Fitting a helical minibinder to a RelE/ParE toxin

A glycine, with no side chain to fill the space above it, lies among the arginines on the strands of our target, a bacterial type II toxin-antitoxin system RelE/ParE family toxin. Every structure and binding change described here comes from computation, with nothing measured in the lab.

The target: MYEIKIKPSALKEFKKLSDDIKGQIRSKVEQLREEPRHSGVSKLTGRNDVYRMRAGIYGVLFQVDDDEHIVRILSVRKRNKAYK

The 92-residue starting binder: QELAERLKSLQSREEKLLAEIERQNQEEDEMYELIKKAGKSSEATRRRLKQLEQRFLKYIDDFWEIDDAIDEAAEELRKSKKKKKKKKKKHQ

Predicted structure:
């Protein structure tokens, strides 16, 4: 089972979200503890094993460290910004 | 053909953005480690960290724009191939 860690800047962004949205994202992130590479996750090309998943209109980027059994959340961002 | 080229172009742009995202993340990590080791941070250090964080968020926003466009282009390509799956040319 993996431990979830969150980058400080990502935590700042997460804290700004409504409780409802926080709950939706937290539920998706909790699934990563047992399986960080489940079917809803896509691996991105890169040197640091970066992955992405979508949670509604939000996107989550994270890294997986199999040696330490850590999933590190890099970003939680709304994908469709208002200037669209 | 043209859809496939657009998809490859978008994928190339996404890969470049990911390289920048990884680079920025490492720089932020190094800054946080310096602050942790020192036990406090100066105003100049906090200002630089804020600048790095803002740049990182910009790359992330650009990444999602491109990643969503890739999904759209890939779906369009898949639909185009289905339409051309028609068997009219083997009428021999």
């Amino acid at each position: 089972m993996y431990e979830i860690k969150i980058k400080p800047s990502a935590l700042k962004e997460f804290k700004k979200l409504s409780d409802d949205i926080k709950g939706q994202i937290r539920s998706k992130v909790e699934q990563l503890r047992e399986e960080p590479r489940h079917s809803g996750v896509s691996k991105l090309t890169g040197r640091n094993d970066v992955y992405r998943m979508r949670a509604g209109i939000y996107g989550v980027l994270f890294q997986v460290d199999d040696d330490e059994h850590i999933v590190r959340i890099l970003s939680v961002r709304k994908r469709n910004k208002a200037y669209k | 053909q043209e859809l496939a080229e657009r998809l490859k172009s978008l994928q190339s742009r996404e890969e470049k953005l990911l390289a920048e995202i990884e680079r920025q993340n490492q720089e932020e990590d190094e800054m946080y480690e310096l602050i942790k080791k020192a036990g406090k941070s100066s105003e100049a250090t906090r200002r630089r960290l804020k600048q790095l964080e803002q740049r990182f968020l910009k790359y992330i926003d650009d990444f999602w724009e491109i990643d969503d466009a890739i999904d759209e282009a890939a779906e369009e390509l898949r639909k185009s191939k289905k339409k051309k799956k028609k068997k009219k040319k083997k009428h021999q």

That glycine is target G59, and W64 of the binder's second helix rests on it. Nearby binder aspartates pair with target R52, R54, R77 and R79, while the first helix runs past target L44, V50 and K7. Each mutant is compared with the template, the best design so far.

What do D67M and A73T do together? Binder D67 forms salt bridges with target R52 and R54, while A73 has no stable contact.

Prediction: The modelled interface deteriorates sharply, leaving no reliable pose to inspect. Lost charge pairing may contribute, but the two mutations cannot be separated.

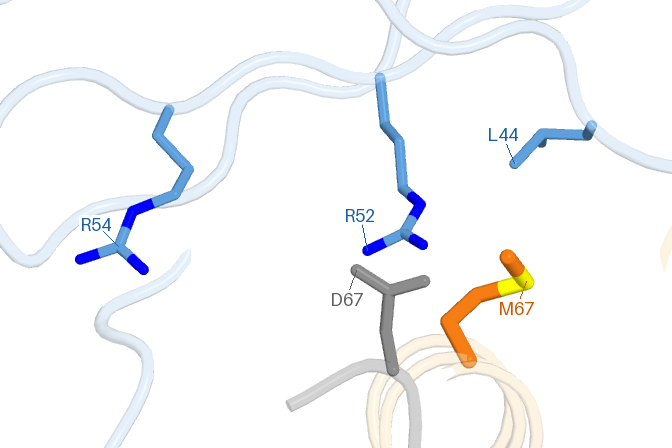
D67M beside target L44, R52 and R54, with the old side chain gray, the new one orange and the target's residues blue. These views use one predicted model apiece and draw its polar contacts as dashes; the text goes by what most predictions agree on, which may be fewer bonds.

How does the binder take Y32F and F63E? Y32 leans on target P8, and F63 on target L44 and L61.

Prediction: The pair is strongly deleterious, and the binder cannot be placed with confidence. A charge against two leucines seems a likelier culprit than a missing hydroxyl.

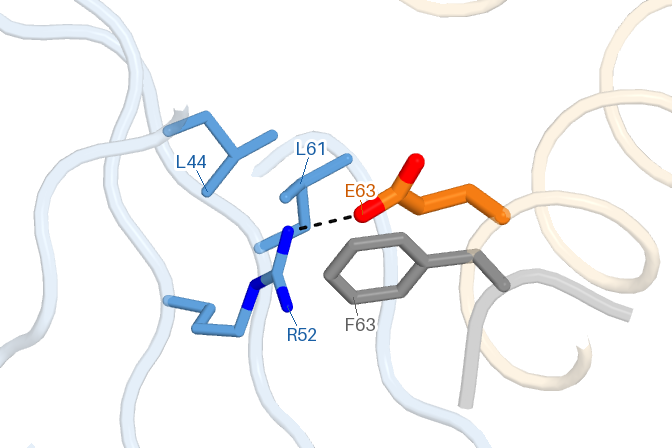
F63E with target L44, R52 and L61.

What about F56Y, D61A, D62S and I66V? F56 touches target K7, and D61 pairs with target R77 and touches K81. The other two have no regular partner.

Prediction: This mutant is expected to be a much weaker binder. Y56 hydrogen bonds to the backbone of target L74, but A61, S62 and V66 hold no contacts. Losing the R77 salt bridge may outweigh the new bond.

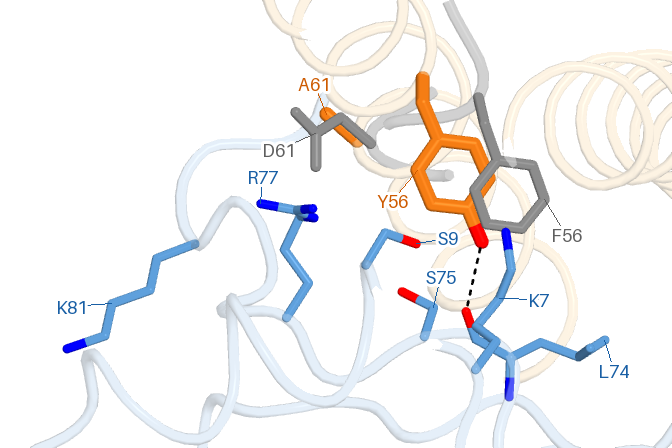
F56Y and D61A among target K7, L74, R77 and K81.

What follows from E28L, D29N, E65D and D67L? E28 pairs with target K7, D29 with R72, and D67 with R52 and R54. E65 has no lasting contact.

Prediction: These mutations are expected to hurt badly, and no dependable pose emerges. Stripping several acids from a partner for this basic surface is a plausible cause.

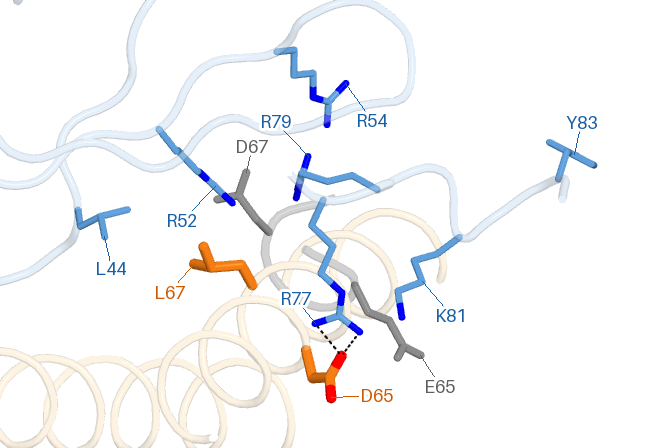
D67L and E65D near target R52, R54, R77 and R79.

Where do A19D and I60K lead? A19 has no steady partner, while I60 lies against target S75 and R77.

Prediction: The modelled interface deteriorates. D19 pairs with target R47, and K60 with target E13 while keeping the old contacts. However, binder E53, F56 and W64 lose their packing against target S9, K7 and R54, respectively, suggesting that lysine unsettles the second helix.

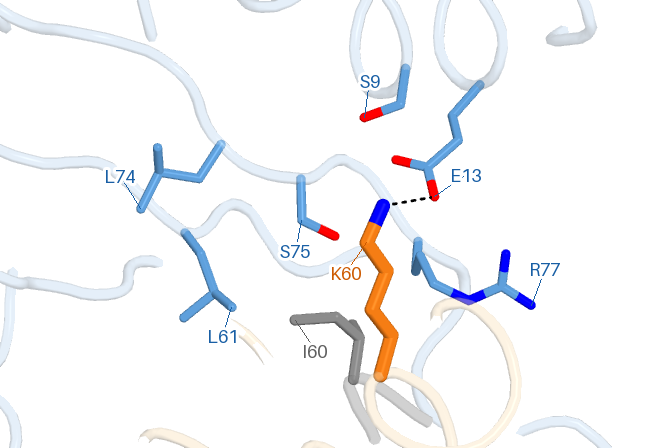
I60K with target E13, S75 and R77.

How do L18V, E28Q, F56Y and D68E fare? L18 touches target L44, E28 and F56 meet target K7, and D68 pairs with target R54 and R79.

Prediction: The set is deleterious. V18 adds target V50, Q28 hydrogen bonds to target K7 and S9, and Y56 again finds the L74 backbone. Yet Q28 gives up its salt bridge, E68 keeps only R79, and binder D71 stops pairing with R52. Weaker charge pairing may be the cost.

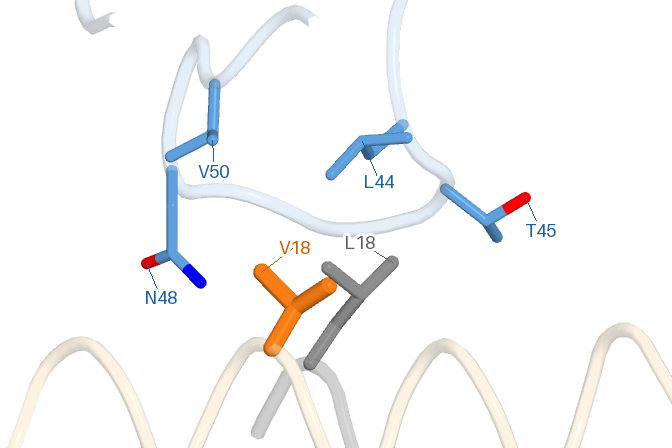
L18V near target L44 and V50.

What happens with E22L and E72D? E22 sits against target V50, and E72 has no consistent contact.

Prediction: The modelled interface improves, and this mutant becomes the template. L22 packs against target V50 and R47, while D72 forms a salt bridge with target K81. Leucine probably suits a valine neighbor better than a charged group does, though either mutation could carry the gain.

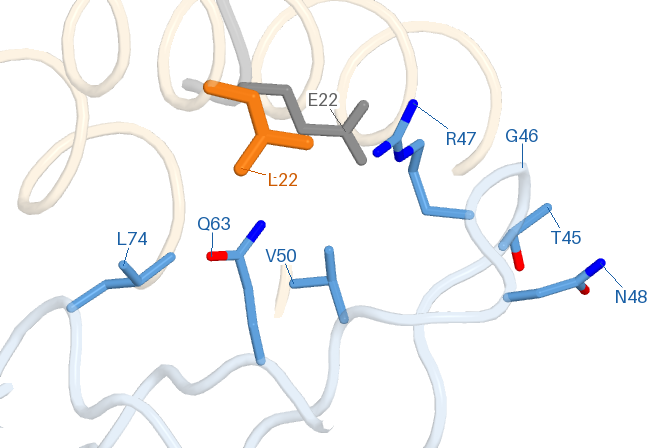
E22L among target R47, V50 and Q63.

How does this template respond to I60K and Q92D? I60 rests on target S75 and R77, and the binder's terminal Q92 has no regular partner.

Prediction: A weaker binder is expected. K60 keeps those contacts without gaining a salt bridge, and D92 stays free. Binder E28 and D29 lose their pairings with target K7 and R72, though D29 picks up K7. Lysine next to an arginine is the more natural suspect.

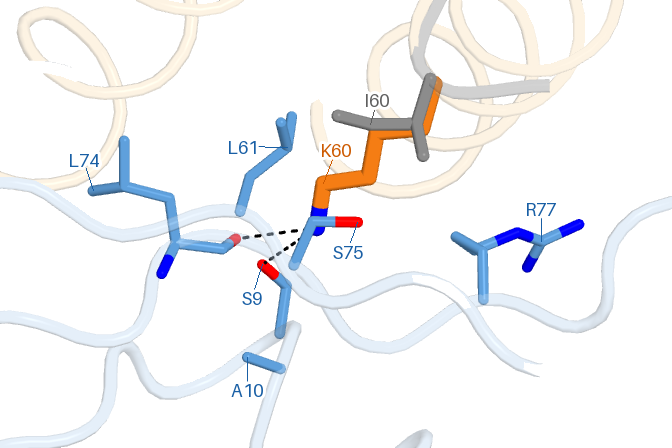
I60K beside target S9, S75 and R77.

What comes of D67M with A74K? D67 still pairs with target R52 and R54, and binder A74 has no stable contact.

Prediction: The pair is neutral and is not kept. M67 packs against R52, K74 finds no partner, and binder E14 gains hydrogen bonds to target T45. The salt bridges at 67 thus look replaceable here, so the earlier collapse may reflect A73T or the older template.

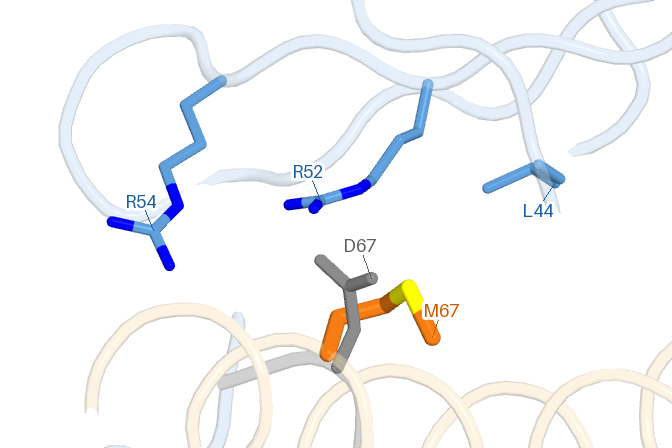
D67M with target L44, R52 and R54.

What is the effect of N25Y, E53W, D61E and D68E? N25 hydrogen bonds to target K7, and E53 meets target S9 and K12. D61 pairs with target R77, and D68 with R54 and R79.

Prediction: The modelled interface deteriorates severely. Y25 spreads over target K7, R72 and L74, and E61 keeps R77. But W53 loses K12, E68 trades its arginines for target N80 and K81, and binder D29 loses R72. The added bulk apparently fails to repay the broken salt bridges.

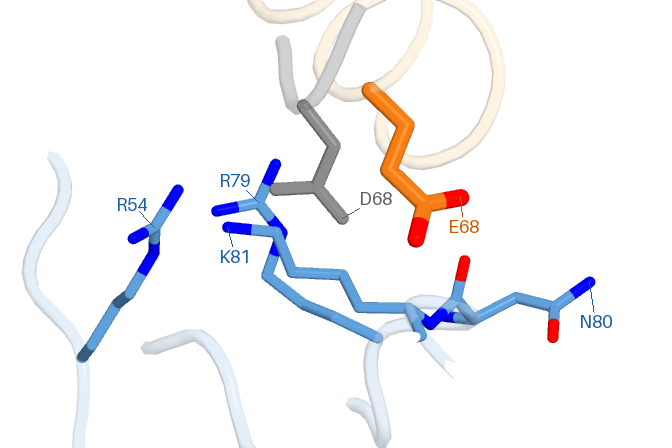
D68E near target R54, R79, N80 and K81.

How about N25V, Y32R, D67M and Q92D? N25 hydrogen bonds to target K7, Y32 touches target P8, D67 pairs with target R52 and R54, and Q92 is free.

Prediction: This mutant is expected to be a stronger binder and becomes the template. V25 packs against K7, R32 only grazes P8, M67 lies on R52, and D92 remains free. Binder E14 again engages target T45. Nonpolar side chains may suit the hydrocarbon stems of lysine and arginine, but no single mutation can take the credit.

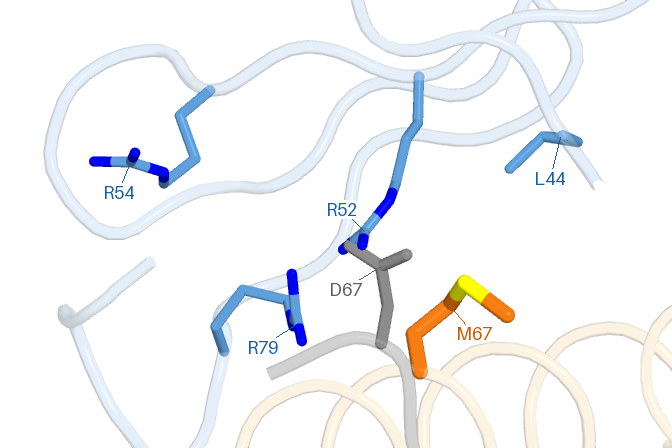
D67M among target L44, R52, R54 and R79.

Do E43A and K85A matter? Neither binder residue has a lasting contact with the target.

Prediction: The modelled interface is essentially unchanged, and the template stays. Neither alanine engages the target, as fits positions outside the interface, although binder D68 gains a hydrogen bond to target N80.

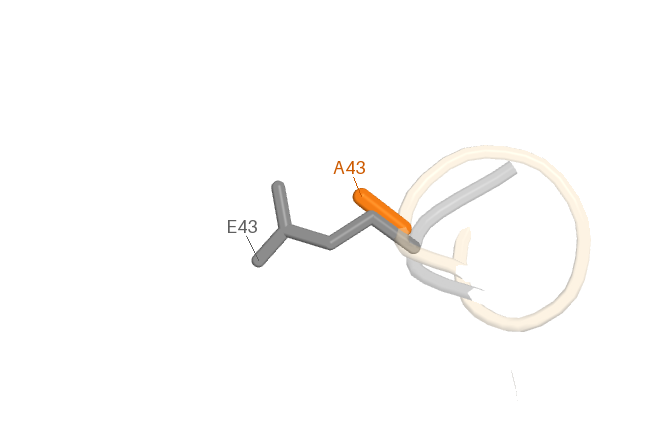
E43A, with no target residue close enough to draw.

What do L57M and I60K bring? L57 only brushes target S9, E13 and R77, while I60 sits on S75 and R77.

Prediction: They are expected to hurt considerably. M57 remains peripheral. K60 pairs with E13 but leaves R77, and binder F56 loses target L74. The salt bridge seems a poor exchange for that packing.

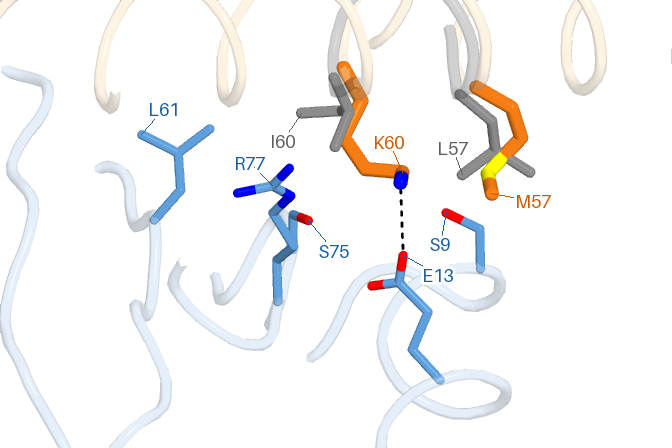
I60K and L57M near target S9, E13, S75 and R77.

What happens under E15L, L22D, F56Y and M67D? E15 touches target T45 and G46, and L22 touches target R47, V50 and Q63. F56 lies on target K7 and L74, and M67 on R52.

Prediction: A far weaker binder is expected. L15 keeps only G46, D22 pairs with R47 but leaves V50 and Q63, and Y56 swaps packing on L74 for a backbone hydrogen bond. D67 regains R52 and R54, while binder E14 loses T45. Lost packing may again outweigh new polar contacts.

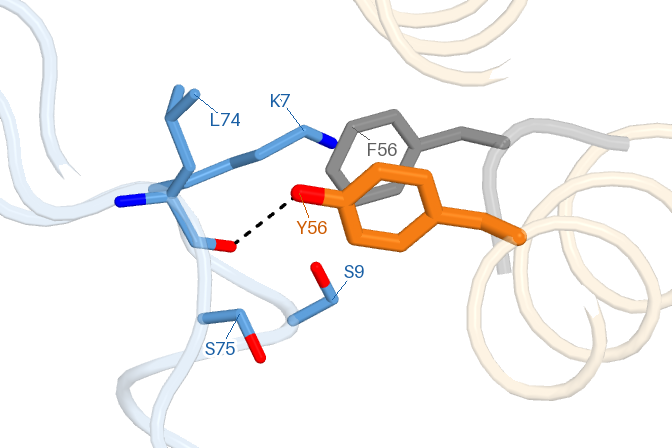
F56Y with target K7, S75 and L74.

How do E14M, I60E, F63W and W64L play out? E14 hydrogen bonds to target T45, I60 touches S75 and R77, and F63 touches L44 and L61. W64 covers target R52, G59, V60, L61, R77 and R79, and hydrogen bonds to S75.

Prediction: The combination is highly deleterious. M14 packs against L44 and T45 without hydrogen bonding, and E60 pairs with R77. W63 shifts toward G59 and leaves L44, while L64 reaches only R77. Losing the broad ring at 64 is probably a major cost.

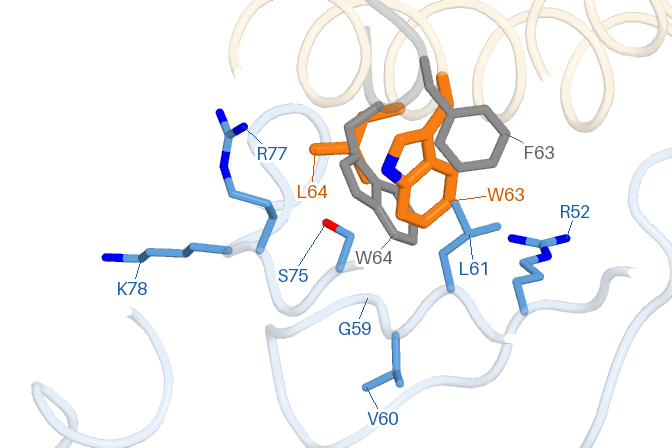
W64L and F63W among target R52, G59, L61 and R77.

What results from E14R and I60K? E14 hydrogen bonds to the side chain and backbone of target T45, and I60 contacts target S75 and R77.

Prediction: The modelled interface deteriorates. R14 leaves T45 for target L44, and K60 pairs with target E13 but sits close to the like charge of R77. Both the lost hydrogen bonds and the repulsion could contribute.

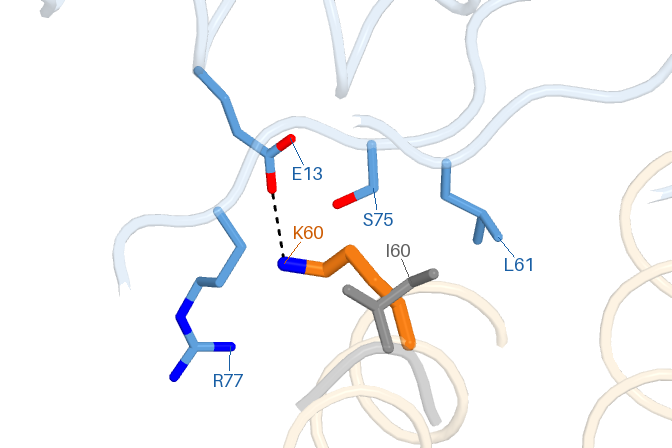
I60K near target E13, S75 and R77.

What about A19D with Q54K? Neither binder residue has a regular target partner.

Prediction: The pair is neutral and is not adopted. D19 again pairs with target R47, while K54 stays free. This hints that I60K caused the loss when it accompanied A19D.

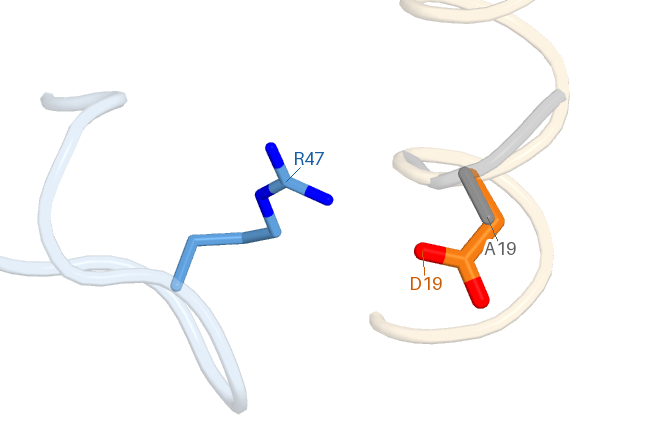
A19D beside target R47.

The best design overall carries E22L, N25V, Y32R, D67M, E72D and Q92D. It is predicted to bind far better than the start, with a confidently modelled interface.

Its sequence: QELAERLKSLQSREEKLLAEILRQVQEEDEMRELIKKAGKSSEATRRRLKQLEQRFLKYIDDFWEIMDAIDDAAEELRKSKKKKKKKKKKHD

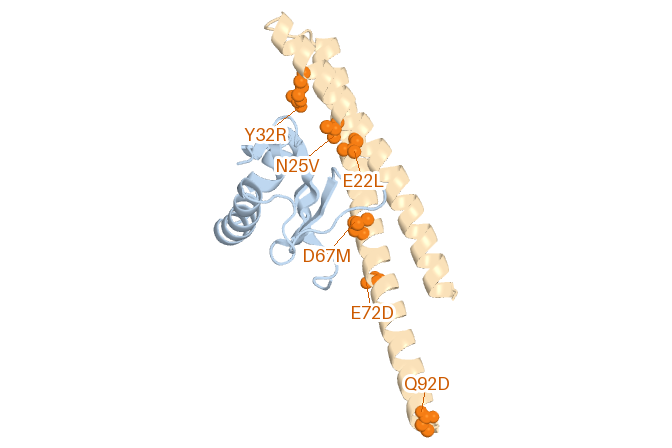
The final complex, with the target pale blue, the binder pale orange and side chains that differ from the start as orange spheres.

For this target, the predictions favor a nonpolar center edged with acids, though mutations always came in groups. The center wants tryptophan at binder position 64 over target G59, phenylalanine at 63 against L44 and L61, isoleucine at 60 against S75 and R77, and phenylalanine at 56 against K7 and L74. Leucines at 18 and 22 cover target L44, R47 and V50. Valine at 25 and methionine at 67 can lie along target K7 and R52.

Around this center, the favored design pairs binder E28 with target K7, D29 with R72, D61 with R77, D68 with R79, D71 with R52 and R79, and D72 with K81, while E14 hydrogen bonds to T45. The predictions argue against a charge at 60 or 63, a small residue at 64, tyrosine at 56, glutamate at 68, and removing several acids at once. They also discourage giving up packing merely to gain a salt bridge.